Substitutions in a minibinder against a Brevundimonas protein

The target was the protein required for attachment to host cells, from Brevundimonas.

Target sequence: MTRNPLLYVLADGGRARLVKRAAEGRHYVTIEEIDHTDHLRALRRELRANPPVRVFSSHDPRRSSAGPEDLLTPAKEAFMGEVAGRASARAESDRLGGVVLVASPRLLATLRRRLGGGTRIAGTLGKNLTKVPDHELGDWLDQPFTAAHPAP

Starting binder sequence: PPLSVLRILIRLFRRNYKKSDLSFIIFLARYFIAKYEEEKEKGGSDASEEIGEIIEELKELLEEAEEARAAQ

The two are predicted to dock like this:
Amino acid sequence: MTRNPLLYVLADGGRARLVKRAAEGRHYVTIEEIDHTDHLRALRRELRANPPVRVFSSHDPRRSSAGPEDLLTPAKEAFMGEVAGRASARAESDRLGGVVLVASPRLLATLRRRLGGGTRIAGTLGKNLTKVPDHELGDWLDQPFTAAHPAP
Amino acid sequence: PPLSVLRILIRLFRRNYKKSDLSFIIFLARYFIAKYEEEKEKGGSDASEEIGEIIEELKELLEEAEEARAAQ
């Protein structure tokens, strides 16, 4: 009871895995996957199909809307919001002790912000482990987290 | 730009009717509505009317996407 298990949130810009450590040993199991790579691919296709030059050529082609459309950054931010929401819901429903965030440093900042104050962050690891299979995760997740910040 | 965002979200909505796809579109619509409402409040009056119209169209898209998701 005093040692509630943790939820490990492995994420990159387009996919995430929610992972638990088995009750015994160093075995890790992916319990949920979140995959928006098809959504991002569709978004990239729409951006290429709608070049800004052709839309405004009948009016003012030099307006600021002619520059690069950065919908990919907010799309990845929205994805991080969904990952954070699912992580919080899973941690609450399974009564877990908190989450460990595992992603690139830029994405860690976004995940922390999207989690808000409702979910305890027990640690962070500034690595992208989304392609690491379950049986290899112990090599990364069993070690002390150097990227985690101790309480102030 | 706001009009390009609206256009892209409309096209994504029309192509993606599955529940998970709608959640992605709903999330983006909410994100840009909040962003453009903040920009409208801070920005000068010359862009305020155009942004307001696009916000209203994004809200209509959001309602339609939420209704479609609920119907699935």

All structures and binding outcomes described here were computed, not measured.

1. The starting binder served as the first reference, the best design so far. P1T replaced its N-terminal proline, which lay against target Glu69. Basically, the substitution left predicted binding where it was. The mutant could not be placed reliably on the target, so the contacts of Thr1 were unknown, and it was not carried forward.

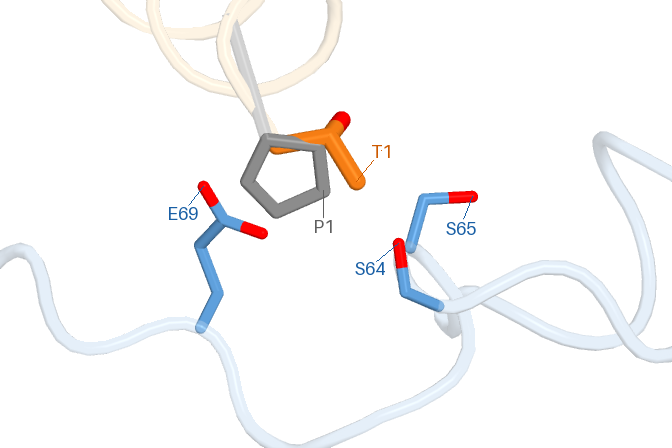
P1T laid onto the reference pose near target Ser64, Ser65 and Glu69, with the old side chain in gray, the new one in orange and target residues in blue. Each close-up shows one of several predicted models, with close polar atoms joined by dashes; the text goes by what most predictions agree on, which may be fewer bonds.

2. Y31H and F32L changed neighboring aromatic residues in binder helix 2, both resting on target Pro74. Given this pair, predicted binding dropped, and the reference was kept. The mutant's position on the target was uncertain. Aromatic faces stack well on proline, and the smaller histidine and leucine may have covered it less effectively, although their effects were not separated.

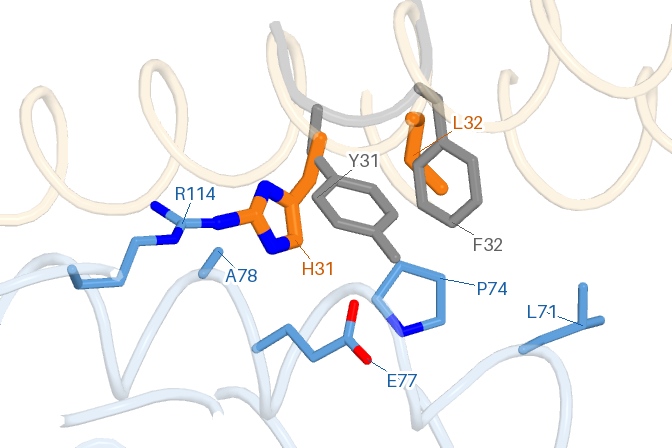
Y31H and F32L with target Leu71, Pro74, Glu77, Ala78 and Arg114.

3. S4N and I8R both lay in binder helix 1, where Ser4 had no lasting contact and Ile8 packed against target Leu47 and Leu71. With the two introduced, the modelled affinity fell, and the reference stood. No dependable pose emerged. A charged arginine would be a poor partner for two leucines, but a contribution from Asn4 could not be excluded.

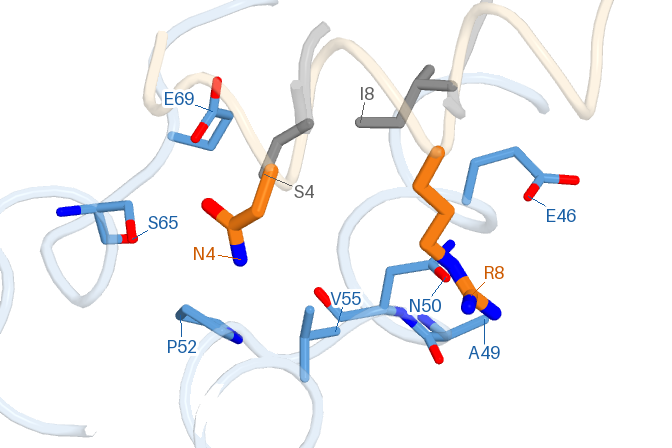
S4N and I8R laid onto the reference pose near target Glu46, Asn50, Pro52 and Glu69.

4. P1S and S4Y replaced binder Pro1, which touched target Glu69, and Ser4, which had no steady partner. Our calculations indicated that the pair favored complex formation, and this mutant became the reference. Ser1 formed a backbone hydrogen bond to Glu69. Tyr4 packed against target Leu47, Asn50, Pro51, Pro52, Glu69 and Leu71, and hydrogen-bonded to the Asn50 backbone. The large ring plausibly filled a surface that serine could not reach, though either substitution might have contributed.

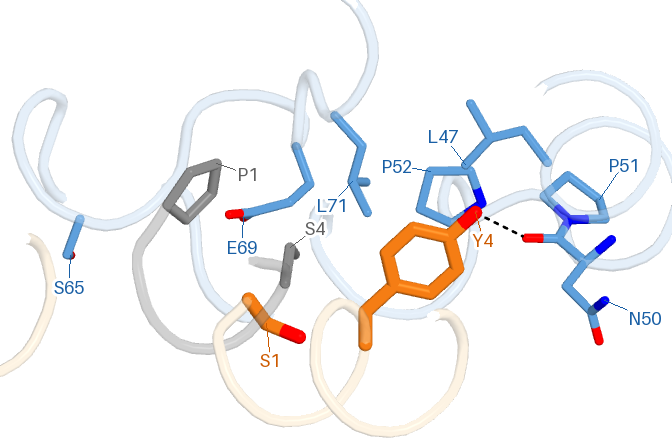
P1S and S4Y with target Leu47, Asn50, Pro51, Pro52, Glu69 and Leu71.

5. D21E lengthened an acidic side chain in binder helix 2 that hydrogen-bonded to target His39. Basically, it pushed predicted binding sharply downward, and it was not retained. The bound arrangement was too uncertain to assign contacts. Because the charge was unchanged, the extra methylene was the likely cause, perhaps by moving the carboxylate out of line with the histidine.

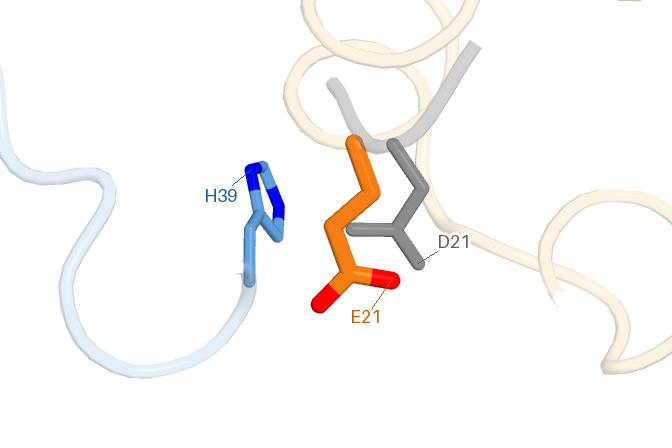
D21E with target His39.

6. Y4Q replaced the binder helix 1 tyrosine that spanned target Leu47, Asn50 to Pro52, Glu69 and Leu71. Given this substitution, computed binding dropped, so Tyr4 stayed. Gln4 only grazed Asn50, Pro51 and Pro52, the hydrogen bond to the Asn50 backbone was gone, and binder Leu12 lost contact with target Leu43. Glutamine can donate hydrogen bonds but lacks a broad ring, which suggested that aromatic packing had contributed to the gain in mutant 4.

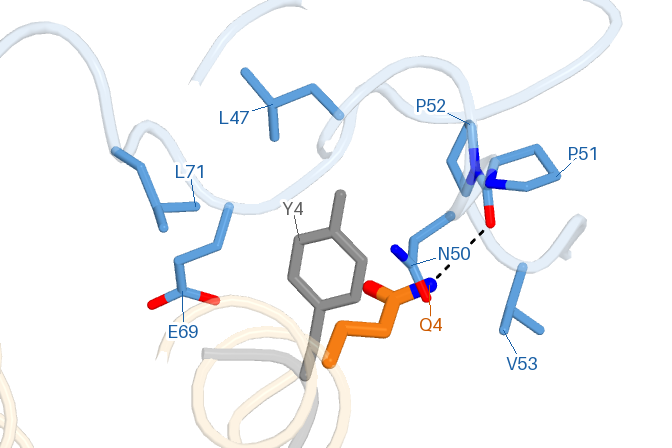
Y4Q with target Leu47, Asn50, Pro51, Pro52, Glu69 and Leu71.

7. R15Y replaced a binder helix 1 arginine that formed a salt bridge with target Glu46, and S20T altered a helix 2 serine that brushed target His39. With both introduced, the predicted affinity held steady, and the reference was unchanged. Tyr15 found no stable partner, Thr20 only skimmed target His39 and Ala42, and binder Tyr4 lost contact with target Leu71. Binder Asn16, however, gained a hydrogen bond to Glu46, which may have offset the missing salt bridge.

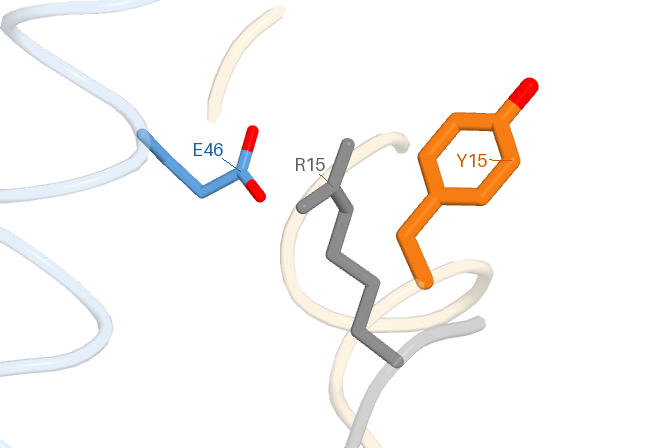
R15Y with target Glu46.

8. R11K and L12E altered adjacent residues of binder helix 1. Arg11 formed a salt bridge with target Glu46 and touched Asn50, while Leu12 lay against target Ala42, Leu43 and Glu46. Our calculations indicated that the pair strongly disfavored complex formation, and it was discarded. The model gave no trustworthy placement. Glu12 would have put a negative charge on a partly nonpolar surface beside Glu46, and lysine offers fewer hydrogen-bonding options than arginine; either could have mattered.

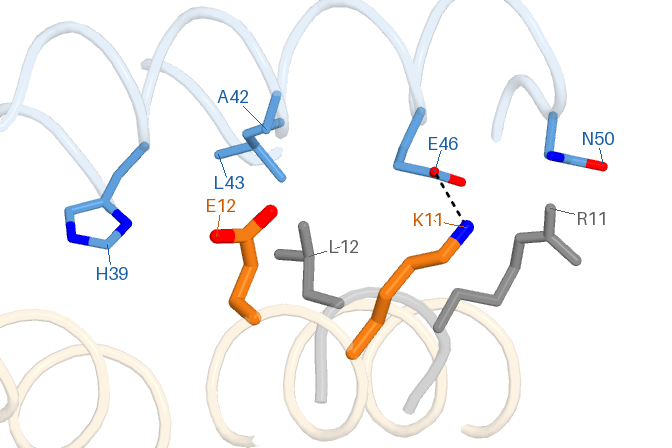
R11K and L12E with target His39, Ala42, Leu43, Glu46 and Asn50.

9. Y36R replaced a binder helix 2 tyrosine that hydrogen-bonded to target Glu69. Basically, it moved predicted binding downward, and the tyrosine was kept. Despite its complementary charge, Arg36 made no persistent contact, and the binder shifted. Binder Pro2 and Leu6 now met target Pro74, and binder Val5 traded target Glu69 for Leu43, while binder Tyr4 and Ile8 both left target Leu71. The tyrosine may have helped to hold helix 1 in register.

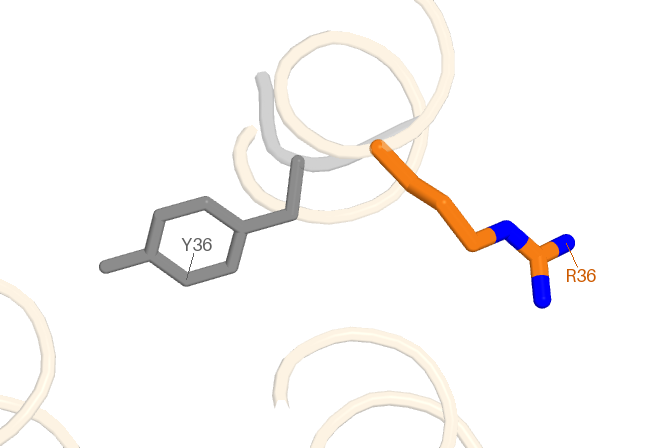
Y36R, with the old binder laid onto the new pose and no target residue close enough to be drawn.

10. R11Q removed the charge that paired binder helix 1 with target Glu46, next to Asn50, and Y31D replaced a helix 2 ring resting on target Pro74. Given these substitutions, modelled binding dropped steeply, and the reference stood. How the mutant would sit remained unresolved. It had probably given up both a salt bridge and ring packing while bringing an acid near target Glu77, but the loss could not be apportioned.

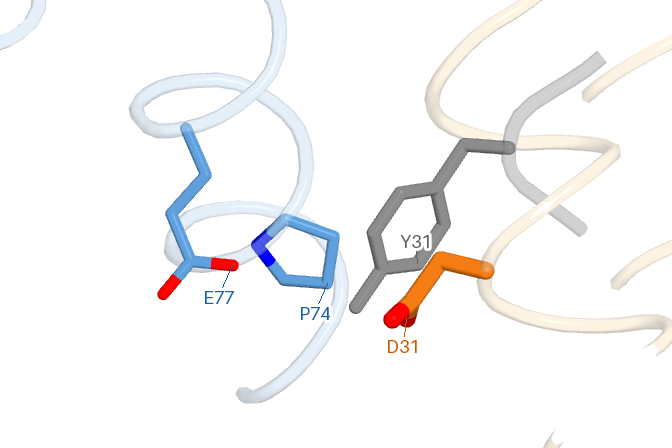
Y31D with target Pro74 and Glu77.

11. F24Y and F27L changed two phenylalanines in binder helix 2, the first touching target His39 and Ala75 and the second target Ala78. With the pair introduced, the predicted affinity rose, and the mutant became the reference. Tyr24 packed against target His36 and His39, Leu27 kept the Ala78 contact, and binder Tyr31 gained packing on target Glu77. A more polar ring may have suited the histidines, or the smaller leucine may have let the helix settle closer; neither was tested alone.

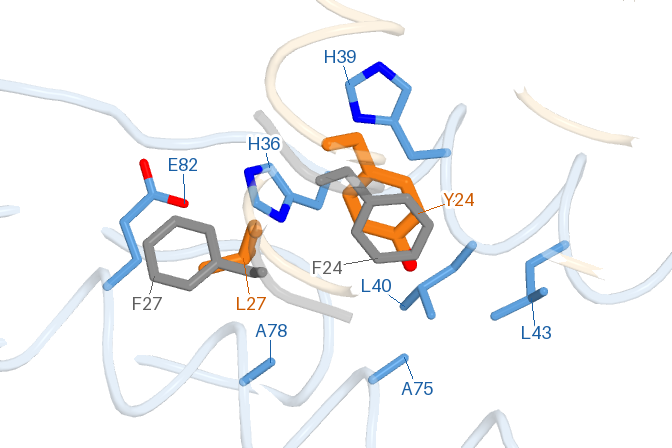
F24Y and F27L with target His36, His39, Ala75, Ala78 and Glu82.

12. R15K exchanged the basic residue in binder helix 1 that paired with target Glu46, and L28V shortened a helix 2 side chain lying on target Ala75. Our calculations indicated that together they strongly disfavored complex formation, and neither was adopted. No pose could be assigned with confidence. Since Arg15 had been replaced without a net penalty in mutant 7, Val28 was the likelier cause, though this mutant could not establish that.

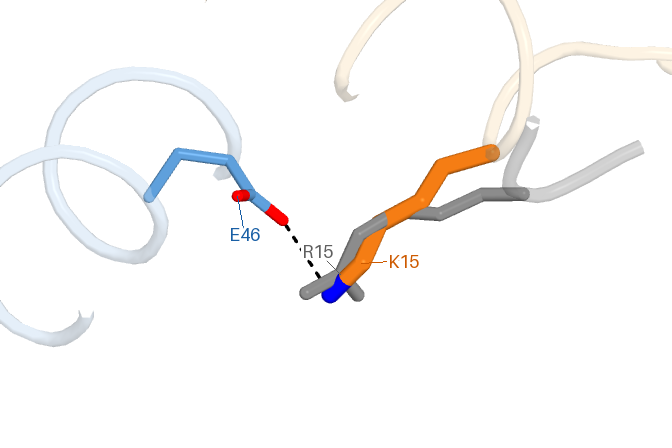
R15K with target Glu46.

13. D21E was combined with A34G, both in binder helix 2. Asp21 hydrogen-bonded to target His39, whereas Ala34 had no regular target contact. Basically, the combination drove predicted binding far downward, and the reference was retained. The binder's placement was again unreliable. Glycine tends to destabilize helices, but D21E had been costly by itself in mutant 5 and might have accounted for the result.

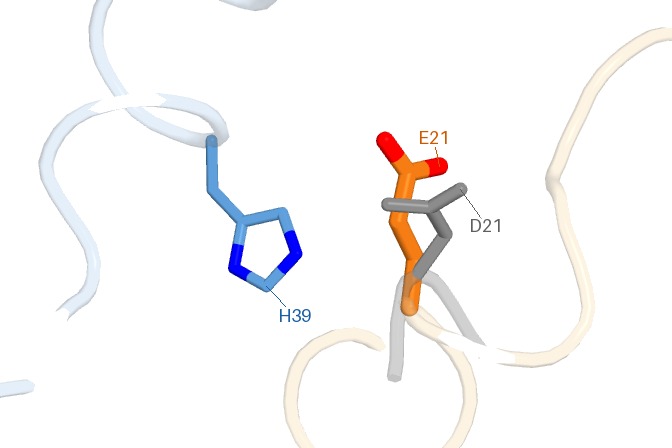
D21E laid onto the reference pose beside target His39.

14. D21E was made alone in the current reference, where binder Asp21 still hydrogen-bonded to target His39. Given this substitution, computed binding dropped markedly, and Asp21 was kept. The binder moved on the target, and Glu21 made only glancing contact with His39. The glycine of mutant 13 was therefore not needed for a large loss, and the site appeared to depend on the shorter reach of aspartate.

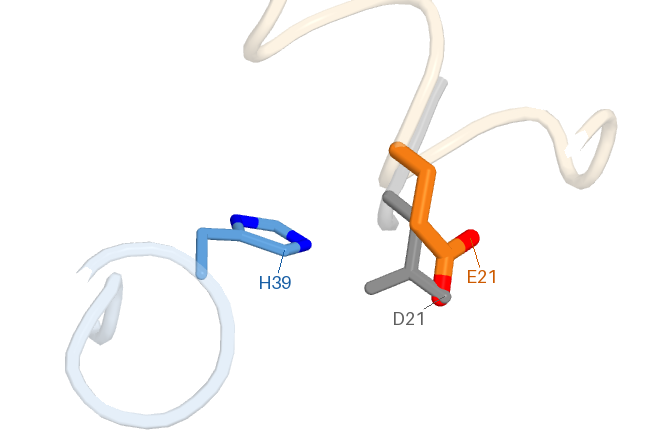
D21E beside target His39.

15. L28V was made alone, replacing the binder helix 2 leucine that packed against target Ala75. With it introduced, the modelled affinity fell sharply, and the reference stood. The mutant had no well-defined pose. Valine is shorter, β-branched and less suited to helices, so it may have left a gap over the small alanine or strained the helix. This substitution could have explained mutant 12 without any effect of Lys15.

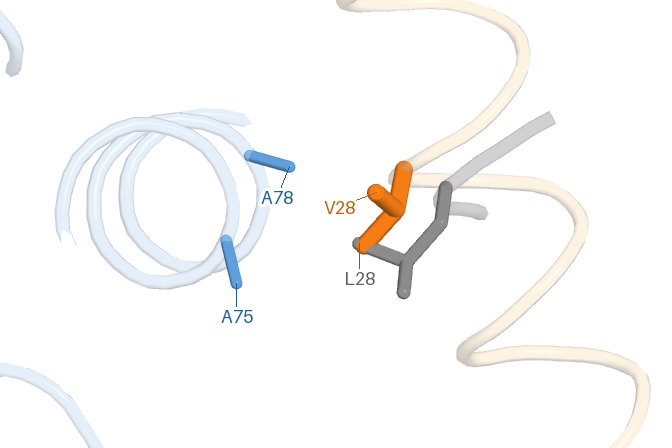
L28V with target Ala75 and Ala78.

16. L12V shortened a binder helix 1 residue lying on target Glu46, and Y24N replaced the helix 2 ring that covered target His36 and His39. Our calculations indicated that the pair heavily disfavored complex formation, and it was not carried forward. Val12 touched target Leu43 and Glu46, and Asn24 still met both histidines and hydrogen-bonded to His39. The binder shifted, however, losing the hydrogen bonds from its Arg11, Asp21 and Tyr31 to target Asn50, His39 and Glu77, respectively. Reduced bulk at one or both positions probably unseated the helices.

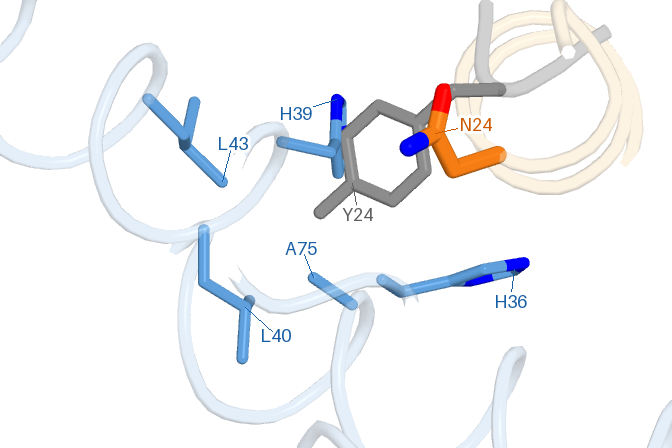
Y24N with target His36, His39, Leu40, Leu43 and Ala75.

17. E57R reversed a charge in binder helix 3, at a position with no steady target contact. Basically, it pushed predicted binding upward, and the mutant became the reference. Arg57 did not engage the target either, so the contacts did not explain the gain. An effect on the binder's own fold or overall charge was possible.

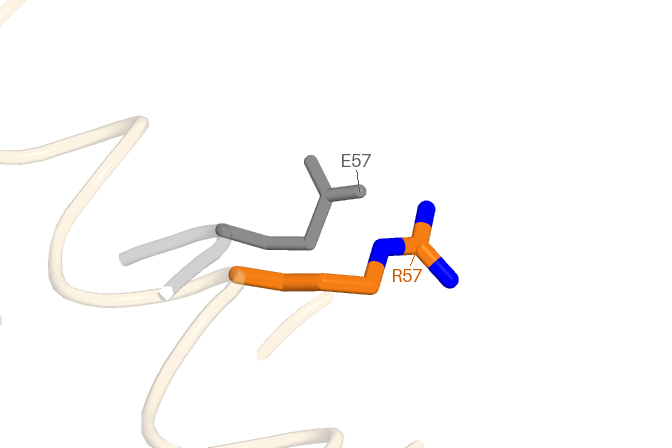
E57R, with no target residue close enough to be drawn.

18. K18T replaced a lysine in the loop between binder helices 1 and 2 that had no lasting target contact. Given this substitution, predicted binding rose, and the mutant was adopted. Thr18 also had no steady partner, but nearby binder Ser20 gained a hydrogen bond to target His39. The threonine may have acted indirectly, by adjusting the loop and the start of helix 2.

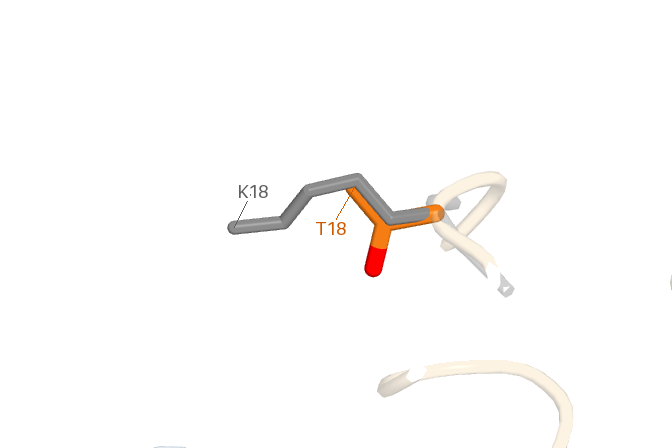
K18T, with no target residue close enough to be drawn.

The best design overall was mutant 18, which carried P1S, S4Y, K18T, F24Y, F27L and E57R. Its interface was modelled with confidence, and it was predicted to bind far better than the starting binder.

Final binder sequence: SPLYVLRILIRLFRRNYTKSDLSYIILLARYFIAKYEEEKEKGGSDASEEIGEIIERLKELLEEAEEARAAQ

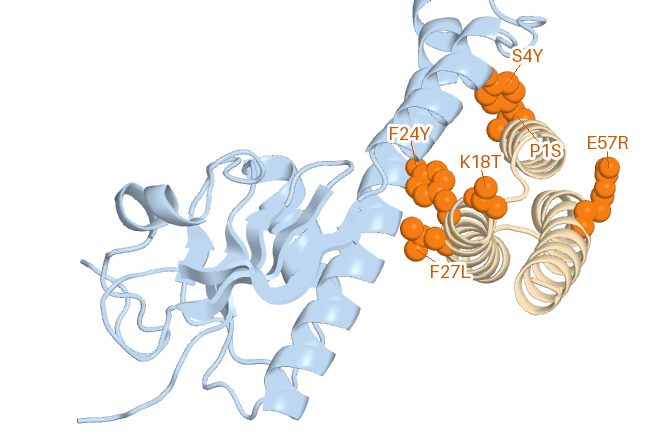
The final complex, with the target in pale blue, the binder in pale orange and the side chains that differ from the start as orange spheres.

The predictions favored a binder that met this target with two helices. On helix 1, they favored an aromatic residue at position 4, packing on target Leu47 and Asn50 to Pro52 and hydrogen-bonding to the Asn50 backbone. Nonpolar binder Val5 and Ile8 covered target Leu71, with Ile8 also reaching Leu47. Target Glu46 took salt bridges from binder Arg11 and Arg15 and packing from Leu12, although Arg15 appeared replaceable in one double mutant.

On helix 2, the predictions favored aspartate at position 21, joined by Ser20 in hydrogen bonding to target His39, and a ring at position 24 against target His36 and His39. Binder Leu27 lay on target Ala78 and Glu82, and Leu28 on Ala75. The aromatic binder residues Tyr31 and Phe32 covered target Pro74, with Tyr31 also hydrogen-bonding to Glu77. Outside the interface, Thr18 and Arg57 were favored for uncertain reasons.

The clearest substitutions to avoid were D21E and L28V, each chemically conservative yet predicted to be very costly alone, followed by Y4Q and Y36R. Charged residues at binder positions 8, 12 and 31, replacements of Arg11, and smaller side chains at 12, 24, 31 and 32 were disfavored only in pairs, so their individual costs remained uncertain.